# Designing a minibinder for a Nitrososphaerota polyketide cyclase family protein

How can a small helical protein cover greasy side chains when charged ones lie among them? Burying hydrocarbon is favorable, but stripping water from a charge is costly unless a partner replaces it. This site mixes both kinds of chemistry across helices, strands and loops. It belongs to a Nitrososphaerota protein of the polyketide cyclase / dehydrase and lipid transport family.

Target sequence: MAKEIHTEININAHVTKVWELLTDFHNFELWNPFIRKIEGTPTIETKIKIHISTSRGKKRIYQPKITKLVPSKELRWFGKSMIPGFFNGERIFVLEPLENNHTRVIHKEIFTGILVDLVGNRLDKDLYDSFVSMNEALKKRAEQ

Starting binder, with four helices: NEEELEELLNELLQVFDELEGAPGGYKDPAARAARRRLKANPESADFYRKKLKRAKKIRKDVKSPKEKKKADKLIRIFKKLVKLYE

Modelled complex:
Amino acid sequence: MAKEIHTEININAHVTKVWELLTDFHNFELWNPFIRKIEGTPTIETKIKIHISTSRGKKRIYQPKITKLVPSKELRWFGKSMIPGFFNGERIFVLEPLENNHTRVIHKEIFTGILVDLVGNRLDKDLYDSFVSMNEALKKRAEQ
Amino acid sequence: NEEELEELLNELLQVFDELEGAPGGYKDPAARAARRRLKANPESADFYRKKLKRAKKIRKDVKSPKEKKKADKLIRIFKKLVKLYE
Repeated sequence: MAKEIHTEININAHVTKVWELLTDFHNFELWNPFIRKIEGTPTIETKIKIHISTSRGKKRIYQPKITKLVPSKELRWFGKSMIPGFFNGERIFVLEPLENNHTRVIHKEIFTGILVDLVGNRLDKDLYDSFVSMNEALKKRAEQ
Repeated sequence: NEEELEELLNELLQVFDELEGAPGGYKDPAARAARRRLKANPESADFYRKKLKRAKKIRKDVKSPKEKKKADKLIRIFKKLVKLYE
């Protein structure tokens, strides 16, 4: 069973600037209230270490693998919980250029695994707010 | 019986929080418990039996002693949930 969190935001900045900020992993802790730290480089098929703090203050550390990296278009990473198959997440960022040097950012995650249908409603509120908070912070930094 | 279900679902959520790397995470006890009981189908012995079968298959592939312990805990919780709904 799969579950999805889907958020979007329009940013008054060119897609290349938004992409640069989104892939500048070592500076995430300067602006990102949700993804507090990323250790690693934006390199396809490599693992990165992500430190998360949700809106309700839950902290998590996990090591997903970057599975898609298309400059100014799409970034994906796939992360398993400590036990593969129980709970997994695929984080997806899609950038779409709009008129007047604006960018639409689609920020979503697809959850899979045997625990998803037991915990899915719990994830919606805290994670949704965390996604929105990150989107707003990205917007603020990109528009400076 | 309802107390036993609530305790099992809380244990399940605790294991989930630990698997996500957030041991001792926050709980929203009243709303979570009520919603999760409503999600648990009254005919859900088969639901948990399917979870148990999949968890046992995954357990066979787990290498780490720490992960084995957590997977075994989930298996025990699913066994109790199957029995509760039979």

All structures and binding effects here are predicted by computation, and none is measured in a laboratory. Each candidate is built from and compared with the working design, the best binder so far.

## Glu67Lys

Problem: What does Glu67Lys, a charge reversal in binder helix 4, do?

Solution: Predicted binding is essentially unchanged, and the mutation is not kept. Glu67 rests against target Met82 and Ile83, whereas lysine finds no lasting partner. The binder also docks differently, so the contacts alone do not explain the tie.

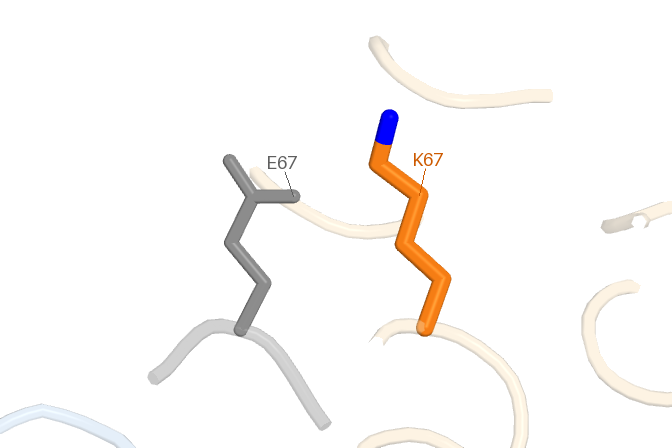
Glu67Lys with the old binder laid onto the new pose, old side chain gray and new orange; target residues, blue in these close-ups, are here too distant to draw. In every panel, a dashed line is a polar contact in that particular model; the text follows the consensus of the predictions, so the two can differ.

## Arg32His

Problem: Does Arg32His, a shorter and mostly neutral side chain in binder helix 2, matter?

Solution: The mutation is predicted to be tolerated, with no real gain, so Arg32 stays. Neither side chain holds a steady contact with the target, which probably accounts for the indifference.

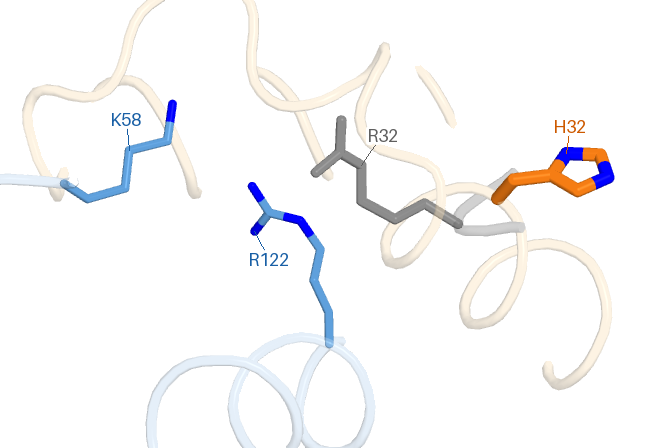
Arg32His with target Lys58 and Arg122.

## Tyr26Leu and Asp28Gln

Problem: What follows from making Tyr26Leu and Asp28Gln together in binder helix 2?

Solution: Predicted binding is improved, and both mutations enter the working design. Tyr26 only grazes target Arg122, but in a shifted pose leucine nestles against target Glu109, Phe111 and Leu127. Gln28 leans on target Arg60, where aspartate had no partner.

Binder Glu20 also trades its salt bridge with target Arg60 for a backbone hydrogen bond with target Met82. A compact, nonpolar leucine plausibly suits its largely hydrophobic surroundings, though this pair cannot apportion the credit.

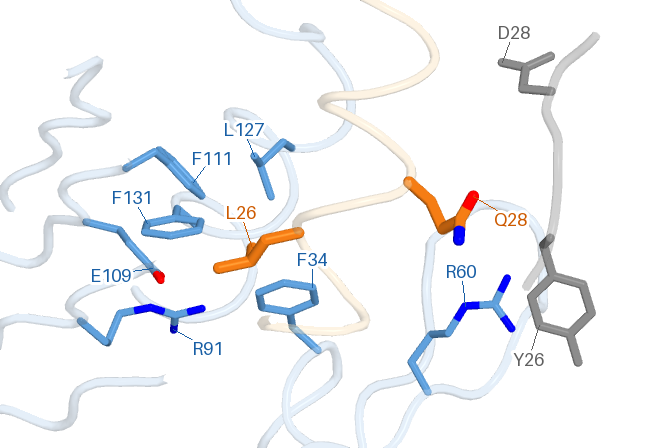
Tyr26Leu and Asp28Gln, old binder laid onto the new pose, with target residues including Arg60, Glu109, Phe111 and Leu127.

## Leu26Tyr and Glu67Lys

Problem: How does the binder fare with Leu26Tyr in helix 2 and Glu67Lys in helix 4?

Solution: It scores below the working design and is dropped. The pose changes, and both positions lose their hold on the target. Since Glu67Lys alone is tolerated in the starting binder, suspicion falls on tyrosine, but the backgrounds differ.

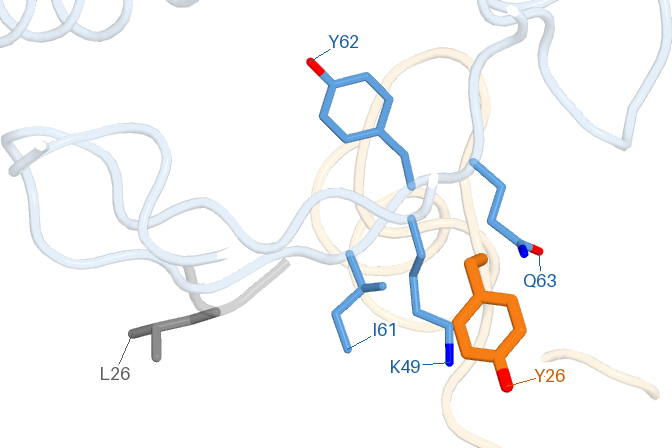
Leu26Tyr, old binder laid onto the new pose, with target Lys49, Ile61, Tyr62 and Gln63.

## Leu26His

Problem: What happens when Leu26His alone puts a polar ring in binder helix 2?

Solution: Predicted binding is greatly reduced, so leucine remains. Histidine keeps none of the packing against target Glu109, Phe111 and Leu127, and binder Glu20 moves from target Met82 back to Arg60. This single mutation shows that position 26 matters, and suggests that a flat, polar ring cannot replace branched hydrocarbon there.

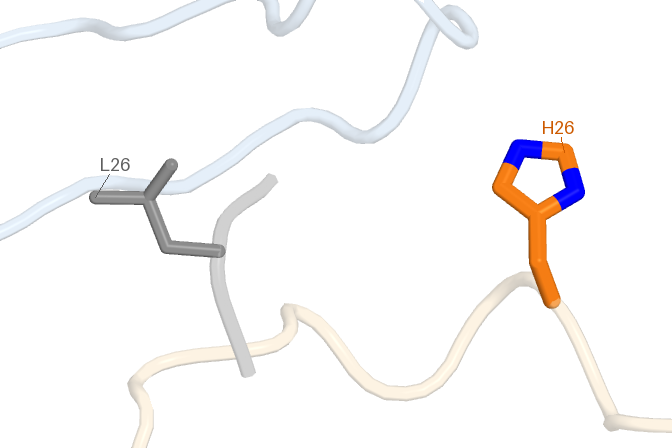
Leu26His, old binder laid onto the new pose, with no target residue near enough to draw.

## Glu20Asp and Lys66Gln

Problem: Glu20Asp shortens an acid in the binder loop after helix 1, and Lys66Gln removes a charge from helix 4. What results?

Solution: Predicted binding is about the same, and neither mutation is adopted. Asp20 preserves the packing and hydrogen bond with target Met82, understandably for a bond between backbones. Gln66 only brushes that methionine, against which lysine packs, while binder Arg32 gains a salt bridge to target Asp126. Small gains and losses may cancel.

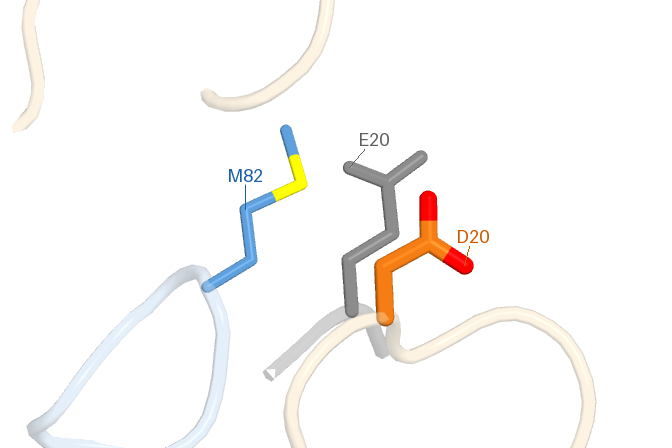
Glu20Asp with target Met82.

## Leu26Phe and Glu67Lys

Problem: How does Leu26Phe, a nonpolar ring in binder helix 2, perform alongside Glu67Lys?

Solution: The predicted effect is strongly negative, and the pair is discarded. The candidate cannot be placed reliably on the target, so its contacts are unknown. Phenylalanine may be too bulky for leucine's place, but Lys67 could contribute too.

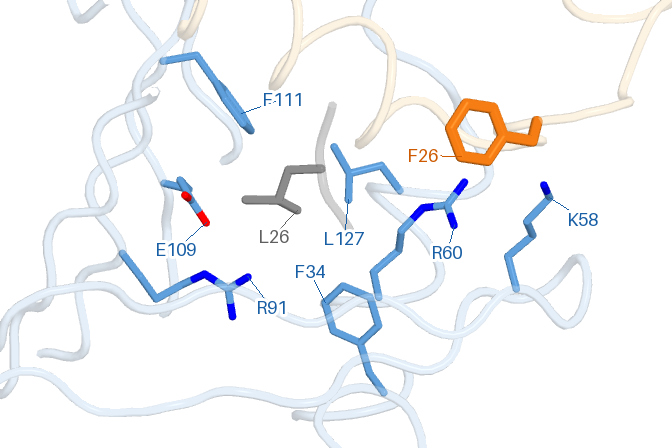
Leu26Phe laid onto the earlier design's pose, with target residues including Glu109, Phe111 and Leu127.

## Phe16Val

Problem: What is the effect of Phe16Val, a smaller hydrophobic residue in binder helix 1?

Solution: This is a much poorer predicted binder, and Phe16 stays. Phenylalanine spans target Phe87 and Leu115, while valine reaches only Leu115. Nearby binder residues Val15, Glu20 and Ala22 lose packing too, and new contacts from helix 3 do not compensate. The position seems to need reach as well as hydrophobicity.

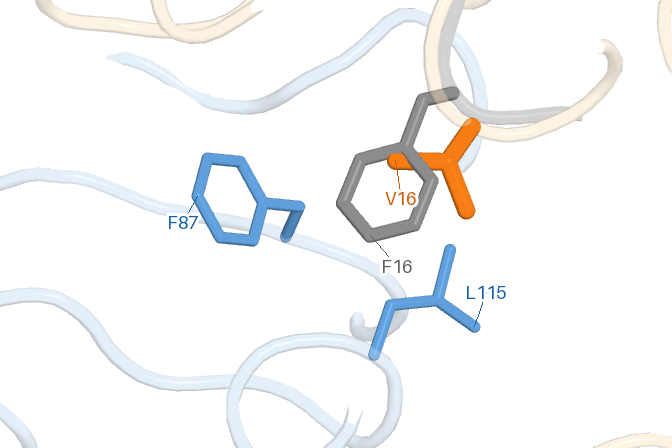
Phe16Val with target Phe87 and Leu115.

## Pro23Glu

Problem: Pro23Glu puts a flexible acid in the binder loop before helix 2. How does it compare?

Solution: It scores far below the working design, which keeps proline. Pro23 lies against target Tyr62, Phe87 and Asn88, whereas glutamate meets target Ile61 in a shifted pose. Proline probably both stiffens the loop and offers a nonpolar ring to the aromatic side chains.

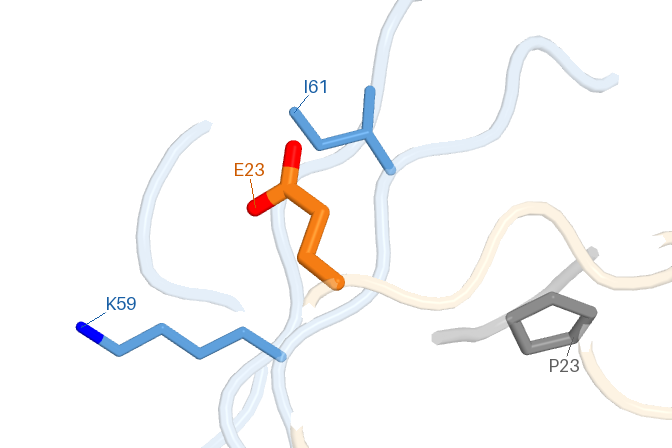
Pro23Glu, old binder laid onto the new pose, with target Lys59 and Ile61.

## Glu67Gln

Problem: What does Glu67Gln, an acid exchanged for its amide in binder helix 4, do?

Solution: The mutation is predicted to be advantageous and joins the working design. Glutamate simply packs against target Met82 and Ile83. Glutamine keeps the Ile83 contact and forms a hydrogen bond to the Met82 backbone.

An amide can donate a hydrogen bond where a carboxylate cannot, which may explain the gain. Lysine is also a donor but makes no steady contact here, so length or neutrality probably matters too.

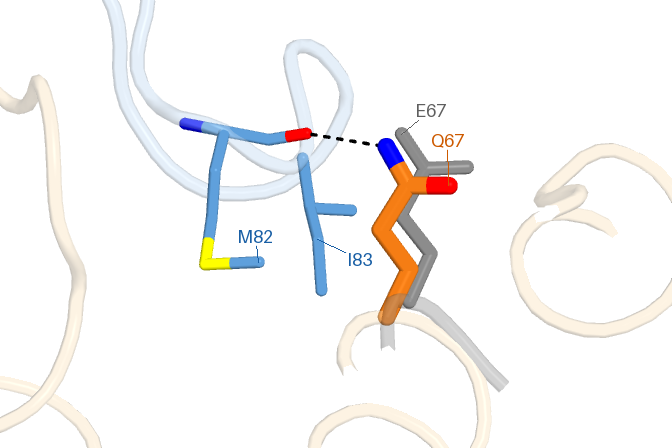
Glu67Gln with target Met82 and Ile83.

## Gln28Asp and Tyr85Thr

Problem: Gln28Asp restores the original acid in binder helix 2, and Tyr85Thr trims the end of helix 4. What results?

Solution: The candidate is a better predicted binder and becomes the working design. Gln28 by now scarcely reaches target Arg60, whereas Asp28 forms a salt bridge with it. Neither residue at binder position 85 engages the target, so the bridge is the likelier cause, although it is not isolated. The same aspartate has no partner in the starting binder: a residue's role depends on the pose.

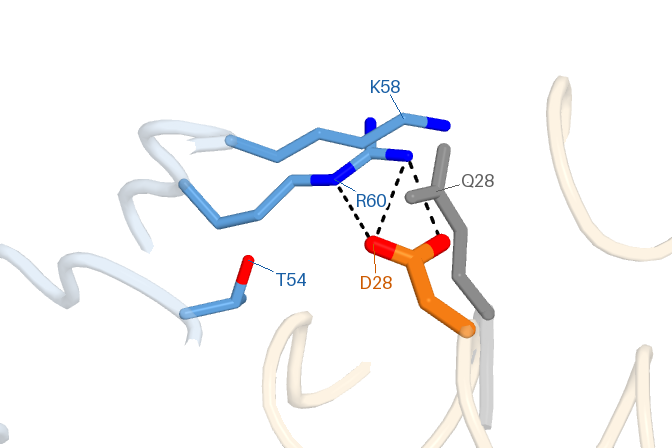
Gln28Asp with target Thr54, Lys58 and Arg60.

## Leu26Tyr and Ala30Met

Problem: What if Leu26Tyr and Ala30Met enlarge two side chains a turn apart in binder helix 2?

Solution: Predicted binding is sharply reduced, and neither is kept. Leu26 now contacts target Phe87 as well as Glu109, Phe111 and Leu127, and Ala30 also touches Phe87. Neither replacement holds a contact, and binder Arg36 and Arg54 lose salt bridges to target Asp124 and Asp117, respectively. The added bulk may keep the helix from seating.

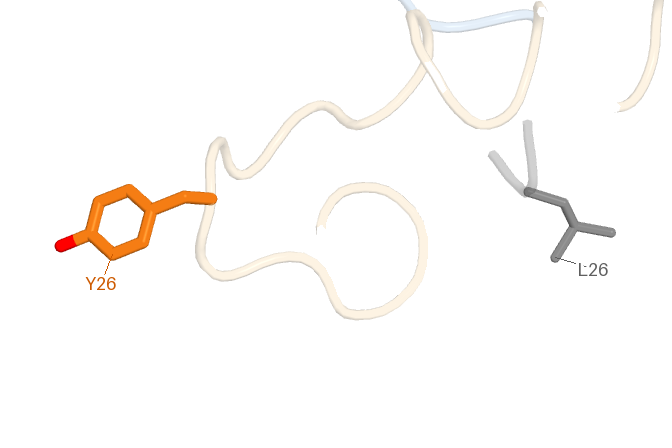
Leu26Tyr, old binder laid onto the new pose, with no target residue within drawing range.

## Leu26Tyr and Lys70Ile

Problem: How does Leu26Tyr combine with Lys70Ile, a hydrophobic replacement in binder helix 4?

Solution: The predicted effect is negative, so the working design stands. Ile70 retains lysine's contact with target Met82 and adds Ile83, but Tyr26 gives up all of leucine's partners. That loss apparently outweighs the extra packing.

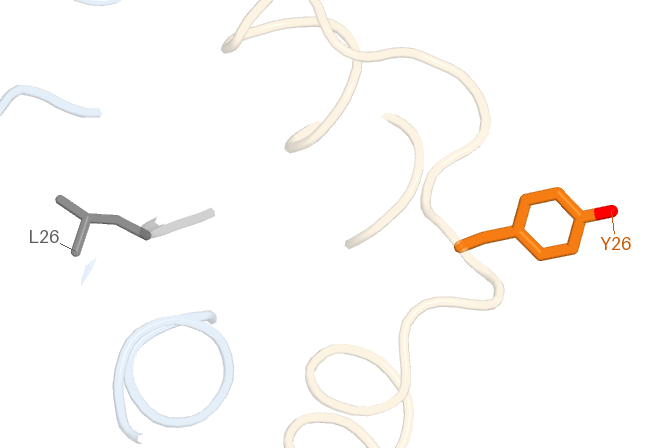
Leu26Tyr, old binder overlaid on the new pose, with no target residue close enough to show.

## Phe16Tyr and Leu26Tyr

Problem: What comes of placing tyrosines in binder helices 1 and 2 through Phe16Tyr and Leu26Tyr?

Solution: The pair is predicted to be severely damaging and is set aside. In the working design, Phe16 touches target Leu115 and Leu26 occupies its mostly nonpolar patch. The candidate yields no trustworthy pose, so a penalty for burying hydroxyl groups is only a conjecture.

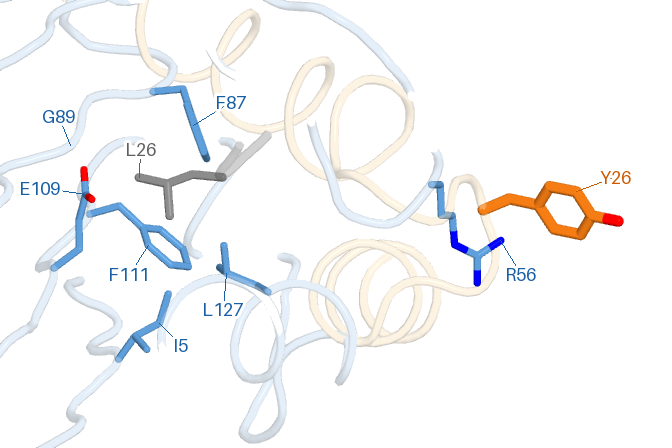
Leu26Tyr laid onto the earlier design's pose, with target residues including Phe87, Glu109, Phe111 and Leu127.

## Leu19Tyr and Phe78Tyr

Problem: How does the binder respond to Leu19Tyr in its first loop and Phe78Tyr in helix 4?

Solution: It scores far below the working design, which is retained. Leu19 lies against target Ser81 and Phe86, and Phe78 against target Ile114 and Leu118. In the shifted pose, Tyr19 merely skims target Met82 and Tyr78 has no lasting partner. These largely greasy surfaces may disfavor hydroxyls or added bulk, but either mutation could be responsible.

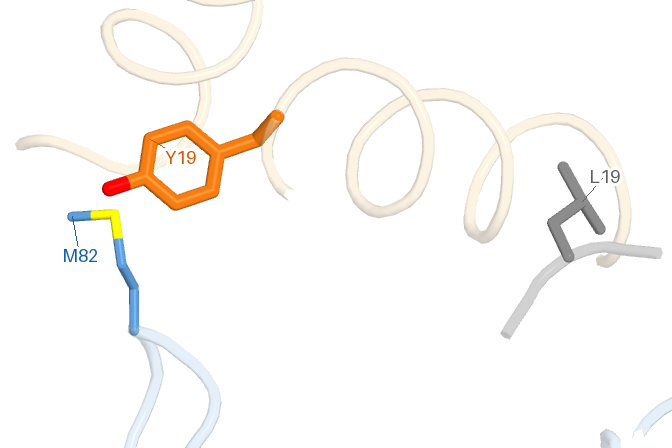
Leu19Tyr, old binder laid onto the new pose, with target Met82.

## Leu26Tyr and Gln67Glu

Problem: What happens when Leu26Tyr and Gln67Glu return two binder positions to their starting residues?

Solution: The result is a far poorer predicted binder and is not carried forward. It docks differently, without the packing at position 26 or the hydrogen bond from position 67 to target Met82. This agrees with the earlier single mutations at both positions.

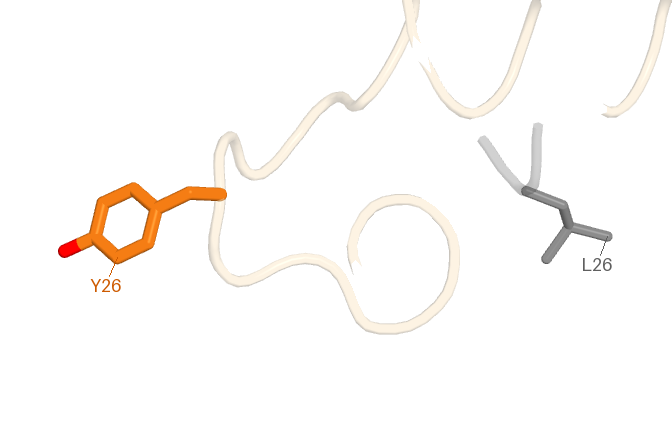
Leu26Tyr, old binder laid onto the new pose, with no target residue near enough to appear.

## Arg37Ile

Problem: What does Arg37Ile do by replacing a long cation in binder helix 2 with branched hydrocarbon?

Solution: Predicted binding is greatly reduced, and arginine stays. Arg37 forms hydrogen bonds to the backbone of target Asp117 and Leu118 and rests on target Gly120. Isoleucine makes no steady contact, and the pose changes. Its side chain cannot donate hydrogen bonds, which likely removes an anchor.

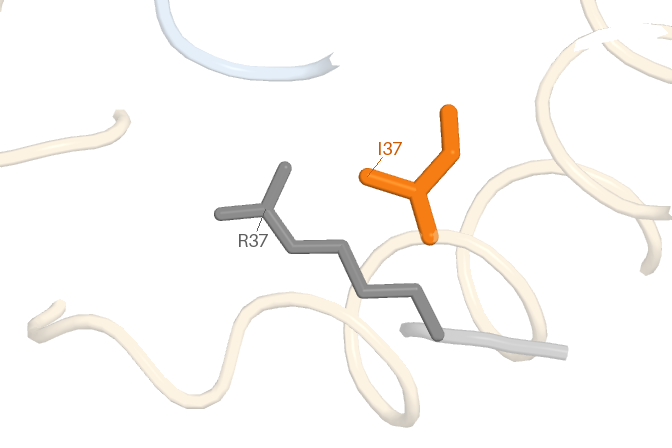
Arg37Ile, old binder laid onto the new pose, with no target residue close enough to draw.

## The final design and what the target wants

The best design comes from the Gln28Asp and Tyr85Thr candidate, and its predicted binding is greatly improved over the start. Its net mutations are Tyr26Leu, Glu67Gln and Tyr85Thr.

Final sequence: NEEELEELLNELLQVFDELEGAPGGLKDPAARAARRRLKANPESADFYRKKLKRAKKIRKDVKSPKQKKKADKLIRIFKKLVKLTE

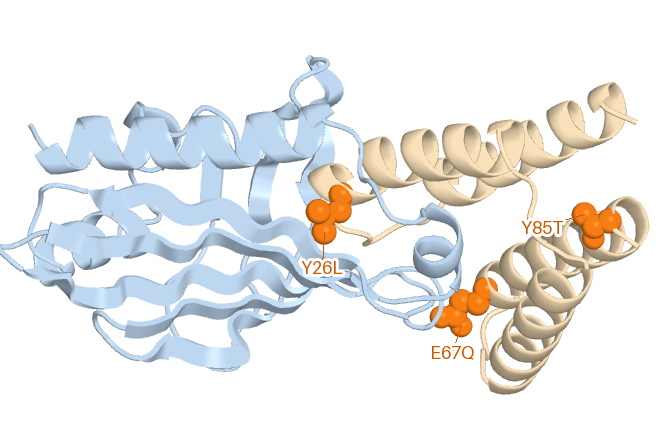
The whole final complex, target pale blue and binder pale orange, with side chains that differ from the start as orange spheres.

The predictions favor closely fitted nonpolar side chains. Binder position 26 suits leucine, set against target Phe87, Glu109, Phe111 and Leu127. Position 16 suits phenylalanine beside target Leu115, and position 23 suits proline against target Tyr62 and Phe87. Binder Leu19 and Phe78, tested only together, extend the cover over target Phe86, Ile114 and Leu118.

They also favor polar groups with definite partners: binder Arg37 bonding to the backbone of target Asp117 and Leu118, binder Gln67 to the backbone of target Met82 and, less certainly, binder Asp28 pairing with target Arg60. Binder positions 20, 32 and 66 tolerate the mutations tried.

In the binder, the predictions argue against shrinking Phe16, putting an acid in place of Pro23, making Arg37 hydrophobic, or installing tyrosines at both 19 and 78. Most consistently, they disfavor a ring in place of Leu26, whether histidine alone or tyrosine or phenylalanine in any pairing tried.